# Interface chemistry of a minibinder against sigma-24

The target is the bacterial RNA polymerase subunit sigma-24, a sigma factor that helps the polymerase recognise promoters. The site is largely helical and combines hydrophobic patches with polar and charged side chains. The binder has 64 residues and three helices, with helix 3 making most of the starting contacts.

Target sequence: MLKNDIRQLIQLAQAGDSKAFHQLVALHDEKIMTLAFQLTQNTTDAEDLYQEVFIKAYKSISKFRFQSAFYTWLYRITVNTFYNLKRSQNKISIQEAIEDGSDHLLNISEEPNDSPKRNEIIIAVKEAAEKLPQKQRTAFLLKHMQNLKIREISGIMGIGEGTVKKYLFRAMEKLRIELKDYQHA

Starting binder: QELSEEEEEQIDKVFDEMREVFEENKEKGDKELIIEKFKEIVKRNGENLPPLYLIFVYFYLQLL

Structure prediction before any mutation:
């Protein structure tokens, strides 16, 4: 029975048992890696985010107080770590653009099996999703890809439930506008 | 500035069905089949929704 087993593993890991911590990692690795990919949309960035999340979880597990599910606590670390990486990446990307004028477009080359029409649609969707403010995109994916409740999203993102609902509305309206030409694709 | 209760239910149903299709078919890795099933789900659930299958493609199918 996983719930009681998870609580015991957490308490052992809090006491310094690294084997218990590695078992917690194994139980959550697929969920966190999927979330990391959904946030970053790049396999290398997702792997880096995933690793940073569990490094941070290891350092702070003694502070976990059982006031939420453990995966919710990990999701919060994941989302916060992602925002910190994006802030740093935006600063670096601006610097590189000034220095060499290079284009930092999306990594489309990772889709070699796609048909020409499918490539066009995927590019359009990626561009539309990237036009969403990061917090609106995050709320949208937590709600619809991760199937979380508004209250859980509020706790993970550290914002009010009303703000979550506002972000979901704005995200849907933006996607409706940006993807209008593909309504019947 | 909130989705209506009806719109929320439509959207939730569409994403629930798409998640189910993805979980049932992800091991095969046939992206084209999964996308066609997503299109059917969106068509069944209303003309007024954006093409939600495209968003699911963005967040999920690159995992395949």
């Amino acid at each position: 029975m996983l719930k009681n087993d998870i609580r015991q593993l957490i308490q052992l890991a809090q006491a310094g048992d690294s084997k218990a911590f590695h078992q917690l990692v194994a139980l959550h690795d697929e969920k966190i890696m999927t979330l990391a990919f959904q946030l970053t949309q790049n396999t290398t960035d997702a792997e880096d985010l995933y690793q940073e999340v569990f490094i941070k979880a290891y350092k702070s597990i003694s502070k976990f107080r059982f006031q939420s599910a453990f995966y919710t606590w990990l999701y919060r670390i994941t989302v916060n770590t992602f925002y910190n990486l994006k802030r740093s990446q935006n600063k670096i990307s601006i610097q590189e653009a000034i220095e060499d004028g290079s284009d930092h477009l999306l990594n489309i080359s990772e889709e070699p099996n796609d048909s020409p029409k499918r490539n066009e649609i995927i590019i359009a969707v990626k561009e539309a999703a990237e036009k969403l403010p990061q917090k609106q995109r995050t709320a949208f994916l937590l709600k619809h890809m991760q199937n979380l409740k508004i209250r859980e999203i509020s706790g993970i993102m550290g914002i009010g439930e009303g703000t979550v609902k506002k972000y979901l509305f704005r995200a849907m309206e933006k996607l409706r506008i940006e993807l209008k030409d593909y309504q019947h694709a | 500035q909130e989705l209506s209760e009806e719109e929320e239910e439509q959207i939730d149903k569409v994403f629930d069905e798409m998640r189910e299709v993805f979980e049932e078919n992800k091991e095969k890795g046939d992206k084209e089949l999964i996308i066609e099933k997503f299109k059917e789900i969106v068509k069944r659930n209303g003309e007024n929704l954006p093409p939600l299958y495209l968003i699911f493609v963005y967040f999920y199918l690159q995992l395949l």

All structures and outcomes here come from computational prediction, not measurement. Each trial is compared with the parent, the best design up to that point.

## The amino-terminal loop and helix 3

The first trial combines E2I, in the amino-terminal loop, with L52Y, in helix 3, and the modelled interface deteriorates. In the parent, the binder's Glu2 rests against the target's Lys165, and its Leu52 against Met172. The variant cannot be placed reliably on the target, so contacts cannot explain the loss. Neither mutation is kept.

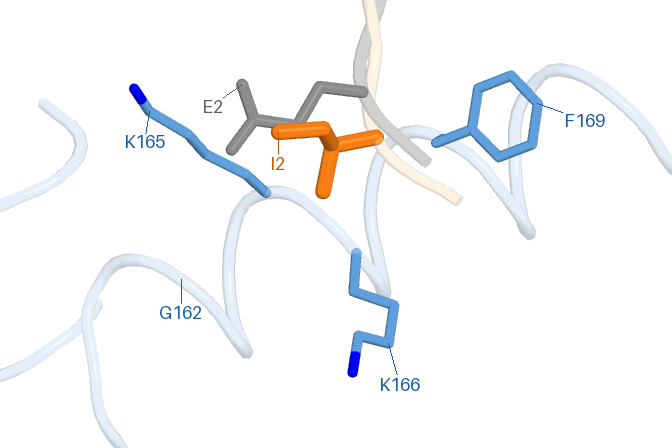
E2I near the target's Lys165 and Phe169, with the old side chain gray, the new one orange and target residues blue. These views use one predicted model apiece and draw its polar contacts as dashes; the text follows the consensus of the predictions, so the two can differ.

With F59Y, in helix 3, the modelled interface improves. The original phenylalanine lies against the target's Gln38, Arg137, Phe140, Leu141 and Met145. Tyrosine gives up Arg137 and Phe140 but reaches Gln41, while the binder's Tyr58 leaves the target's Ala129. A hydroxylated ring probably suits this border between hydrophobic residues and glutamines. The variant becomes the parent.

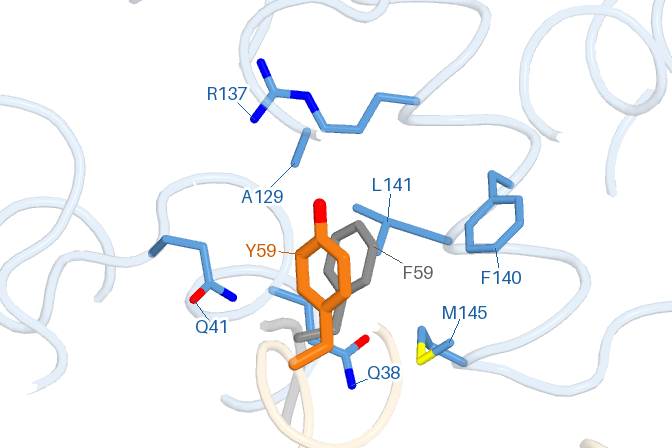
F59Y among the target's Gln38, Gln41, Arg137, Phe140, Leu141 and Met145.

P51F, near the start of helix 3, improves the modelled interface and is carried forward. Proline touches the target's Leu179, Tyr182 and Gln183, whereas phenylalanine lies across Met172, Leu175, Arg176 and Leu179. The larger ring likely covers this mostly nonpolar surface better. Unlike proline, it also has a backbone NH, and a backbone hydrogen bond to the target's Gln183 now comes from position 51 instead of the binder's Glu47 and Leu49.

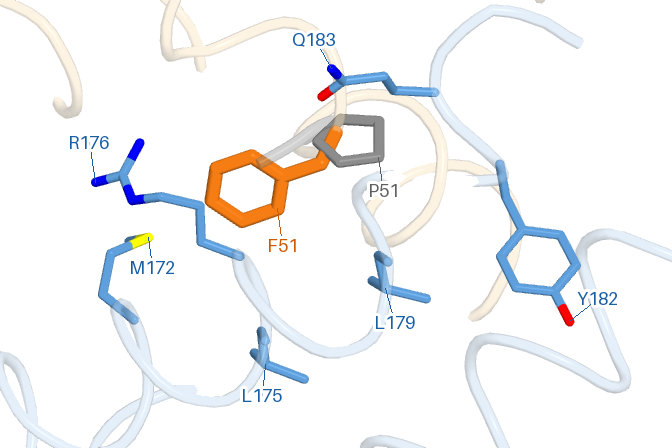
P51F beside the target's Met172, Leu175, Arg176, Leu179 and Gln183.

Pairing F51P with Y58F makes the modelled interface deteriorate sharply, and both are discarded. The restored proline returns to its earlier contacts, undoing the previous gain. Phenylalanine at binder position 58 stays against the target's Gln41, Val125 and Lys126, but loses Ile122 and, lacking a hydroxyl, the hydrogen bond to Gln41. That may add to the damage, although Y58F is not tested alone.

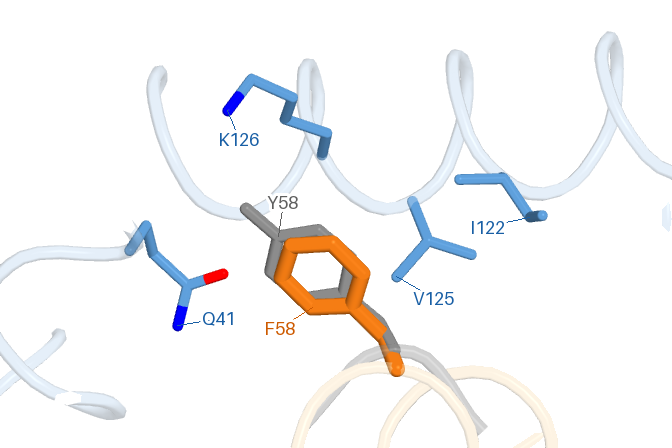
Y58F with the target's Gln41, Ile122, Val125 and Lys126.

Under Y53H, also in helix 3, the modelled interface deteriorates severely. The parent's tyrosine only grazes the target's Ile121, Tyr182, Gln183 and Ala185, yet the histidine variant has no dependable pose. Such light contacts do not account for the result. Tyrosine stays.

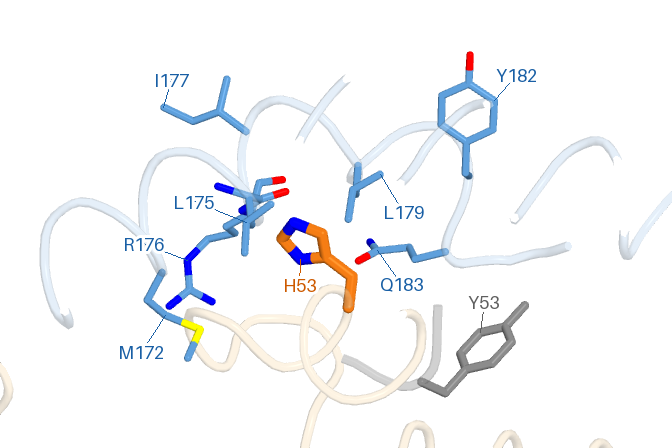
Y53H, overlaid on the parent's pose, near the target's Leu179, Tyr182 and Gln183.

## Helix 1 and the ends of helix 3

The next trial joins F15T in helix 1 to Q62L in helix 3, and the modelled interface deteriorates greatly. The binder's Phe15 covers the target's His144 and Met145, while the small threonine merely brushes His144. Leucine at 62 keeps the target's Phe37 and Ile122 but cannot reproduce glutamine's hydrogen bond to Gln41. Either loss could matter, and the pair is dropped.

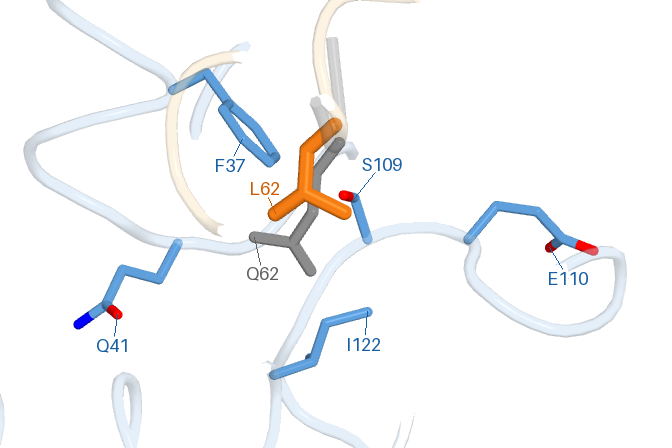
Q62L near the target's Phe37, Gln41 and Ile122.

L49A, in the loop before helix 3, together with Y53F brings a marked deterioration of the modelled interface. The binder's Leu49 only skims the target's Arg176, Tyr53 is similarly peripheral, and neither replacement holds a lasting contact. The binder's Phe51 also loses the target's Leu179, although its Asn48 gains a hydrogen bond to Arg176. The original residues may help position the helix, but their roles cannot be separated. Both remain.

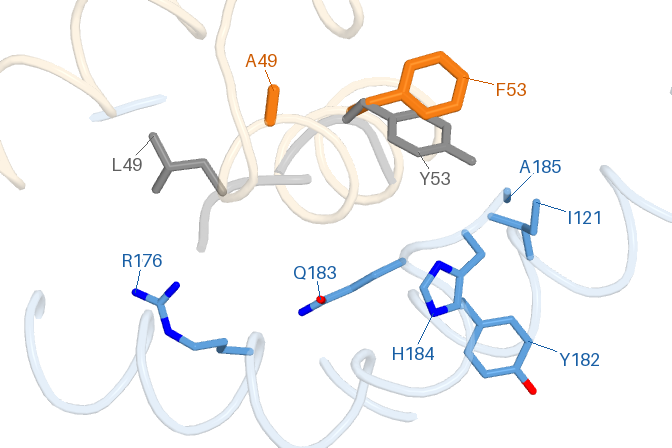
Y53F and L49A near the target's Ile121, Arg176, Tyr182 and Ala185.

The mutation R19W, in helix 1, causes the modelled interface to deteriorate steeply and is rejected. Arginine hydrogen-bonds to the target's Asn147 and to the backbone of His144. Tryptophan still leans on Asn147 but makes neither bond, suggesting that this polar spot needs arginine's reach and hydrogen-bond donors more than aromatic bulk.

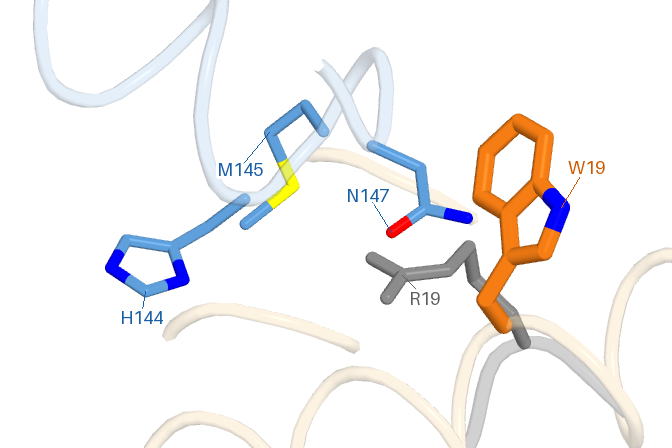
R19W beside the target's His144, Met145 and Asn147.

When L3F in the amino-terminal loop accompanies Y60N in helix 3, the modelled interface improves. Leucine touches the target's Phe169, and phenylalanine extends that hydrophobic contact to Met172. Asparagine gives up tyrosine's packing and hydrogen bond with the target's Met145 and bonds to Gln38 instead. The binder's Tyr53 also gains a hydrogen bond to the backbone of the target's Ala185. Neither mutation can be credited alone, and both enter the parent.

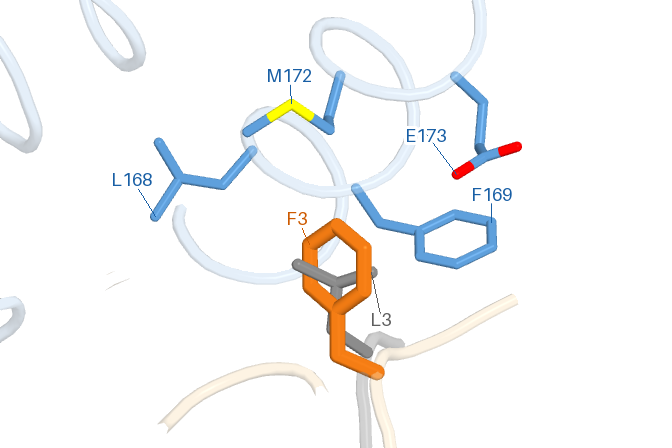
L3F with the target's Leu168, Phe169, Met172 and Glu173.

## Polar contacts and the flanks of helix 3

D12N, in helix 1, leaves the modelled interface essentially unchanged. Aspartate's salt bridge with the target's Lys143 becomes a neutral hydrogen bond, so the charge appears dispensable while a polar contact survives. Elsewhere, the binder's Phe3 gains the target's Leu168, and hydrogen bonds to the backbone of the target's Ala185 disappear. The parent keeps aspartate.

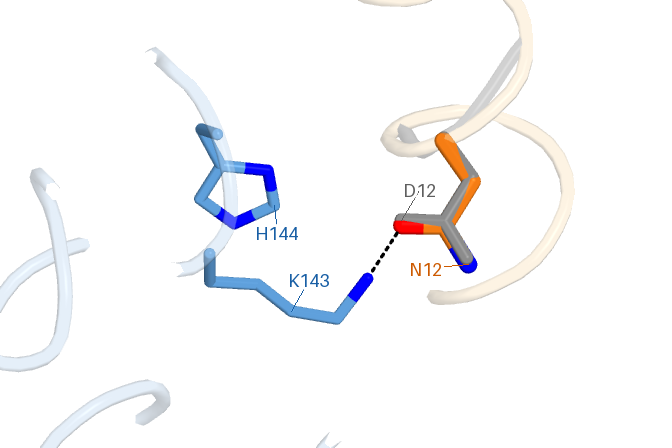
D12N next to the target's Lys143 and His144.

With F15M in helix 1 and L54F in helix 3, the modelled interface deteriorates substantially, and neither is adopted. Methionine retains the target's His144 but loses Met145. Phenylalanine at 54 meets the same target residues as leucine, Ile121 and Tyr182. The bonds to the target's Ala185 vanish again, though D12N tolerates that. Both replacements of the binder's Phe15 lose the Met145 contact, which suggests its ring matters, but each has a companion mutation.

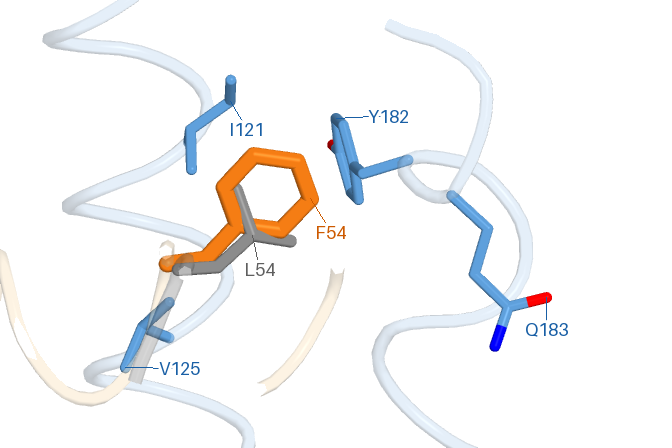
L54F among the target's Ile121, Val125, Tyr182 and Gln183.

For R19Y, the modelled interface deteriorates. Tyrosine finds no stable partner, forfeiting the bonds to the target's Asn147 and His144 backbone. As with tryptophan, a rigid ring seems unable to reproduce arginine's hydrogen bonding, and arginine is retained.

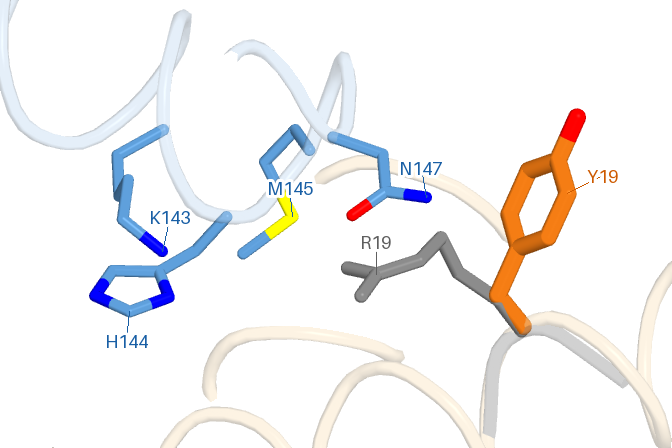
R19Y near the target's Lys143, His144, Met145 and Asn147.

Combining V57L and Q62P in helix 3 makes little difference to the modelled interface, so the parent stands. Neither residue at binder position 57 engages the target consistently. Proline at 62 keeps the target's Phe37 without the hydrogen bond to Gln41, and may be tolerated because the helix is ending. Loss of that bond alone therefore seems unlikely to explain the earlier result for F15T with Q62L.

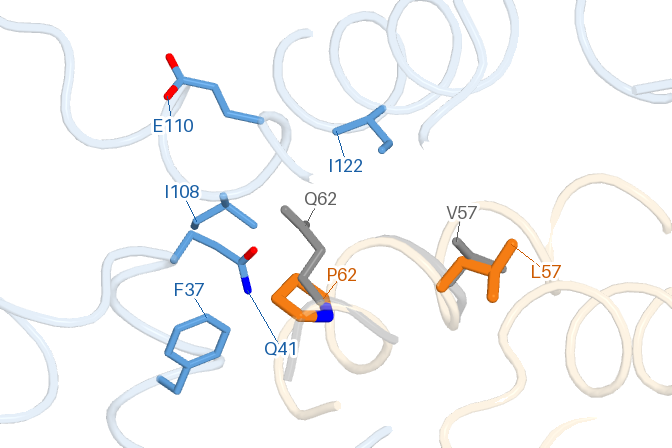
Q62P and V57L near the target's Phe37, Gln41 and Ile122.

After Q1E, at the amino terminus, the modelled interface is much as before. Glutamate preserves glutamine's contact with the target's Phe169 and adds a salt bridge to Arg170. An ion pair at a probably mobile, solvated chain end may be worth little. The mutation is not carried forward.

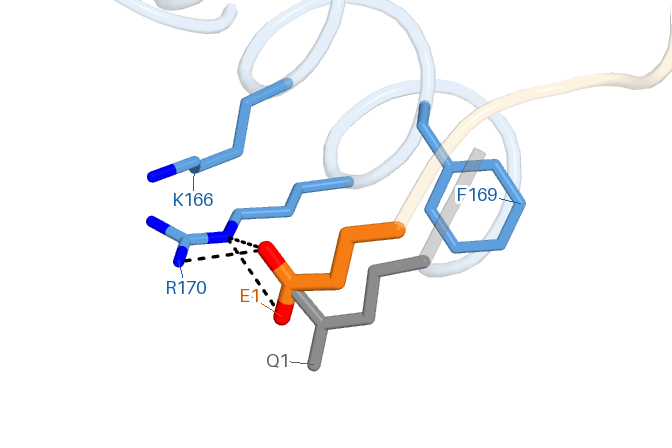
Q1E with the target's Lys166, Phe169 and Arg170.

L54I, in helix 3, neither improves the modelled interface appreciably nor harms it. Isoleucine keeps leucine's contacts with the target's Ile121 and Tyr182 and adds Val125 and Leu179. Either aliphatic shape apparently suits this patch, and the extra contacts bring no evident benefit. Leucine remains.

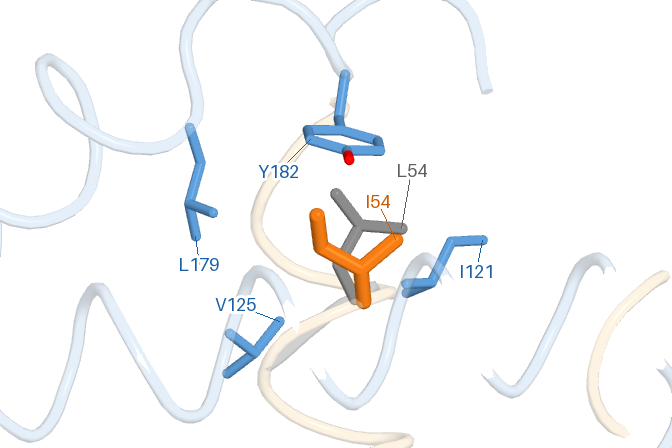
L54I among the target's Ile121, Val125, Leu179 and Tyr182.

## The interface as a whole

The best design carries L3F, P51F, F59Y and Y60N. Its modelled interface is confidently predicted and far better than the starting one.

Final binder: QEFSEEEEEQIDKVFDEMREVFEENKEKGDKELIIEKFKEIVKRNGENLPFLYLIFVYYNLQLL

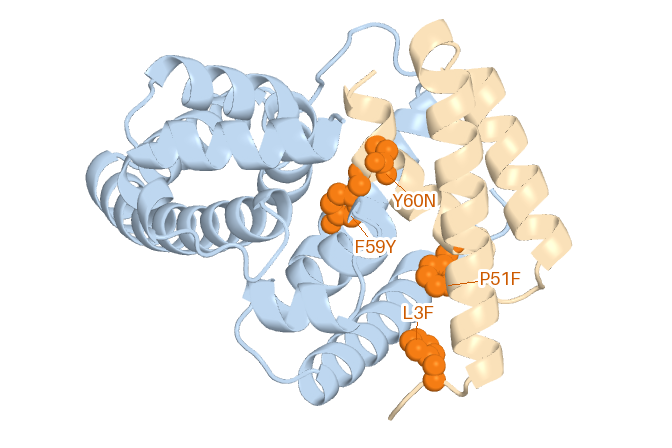
The final complex, with the target pale blue, the binder pale orange and side chains that differ from the start as orange spheres.

The predictions favor a hydrophobic helix 3 with polar groups at its borders. Binder position 51 prefers phenylalanine to proline against the target's Met172, Leu175 and Leu179, and position 59 prefers tyrosine to phenylalanine beside Gln38 and Gln41. Position 54 accepts leucine or isoleucine. The binder's Phe3 and Asn60 are supported as a pair, and its Tyr53 is best retained despite modest contacts.

On helix 1, the predictions favor arginine at 19 for the target's Asn147 and His144 backbone, and a polar partner at 12 for Lys143. Evidence for keeping the binder's Phe15 and Tyr58 comes only from paired mutations. The changes to avoid are tryptophan or tyrosine at 19, histidine at 53 and, less certainly, loss of the ring at 15, while an added salt bridge at the amino terminus offers no predicted gain.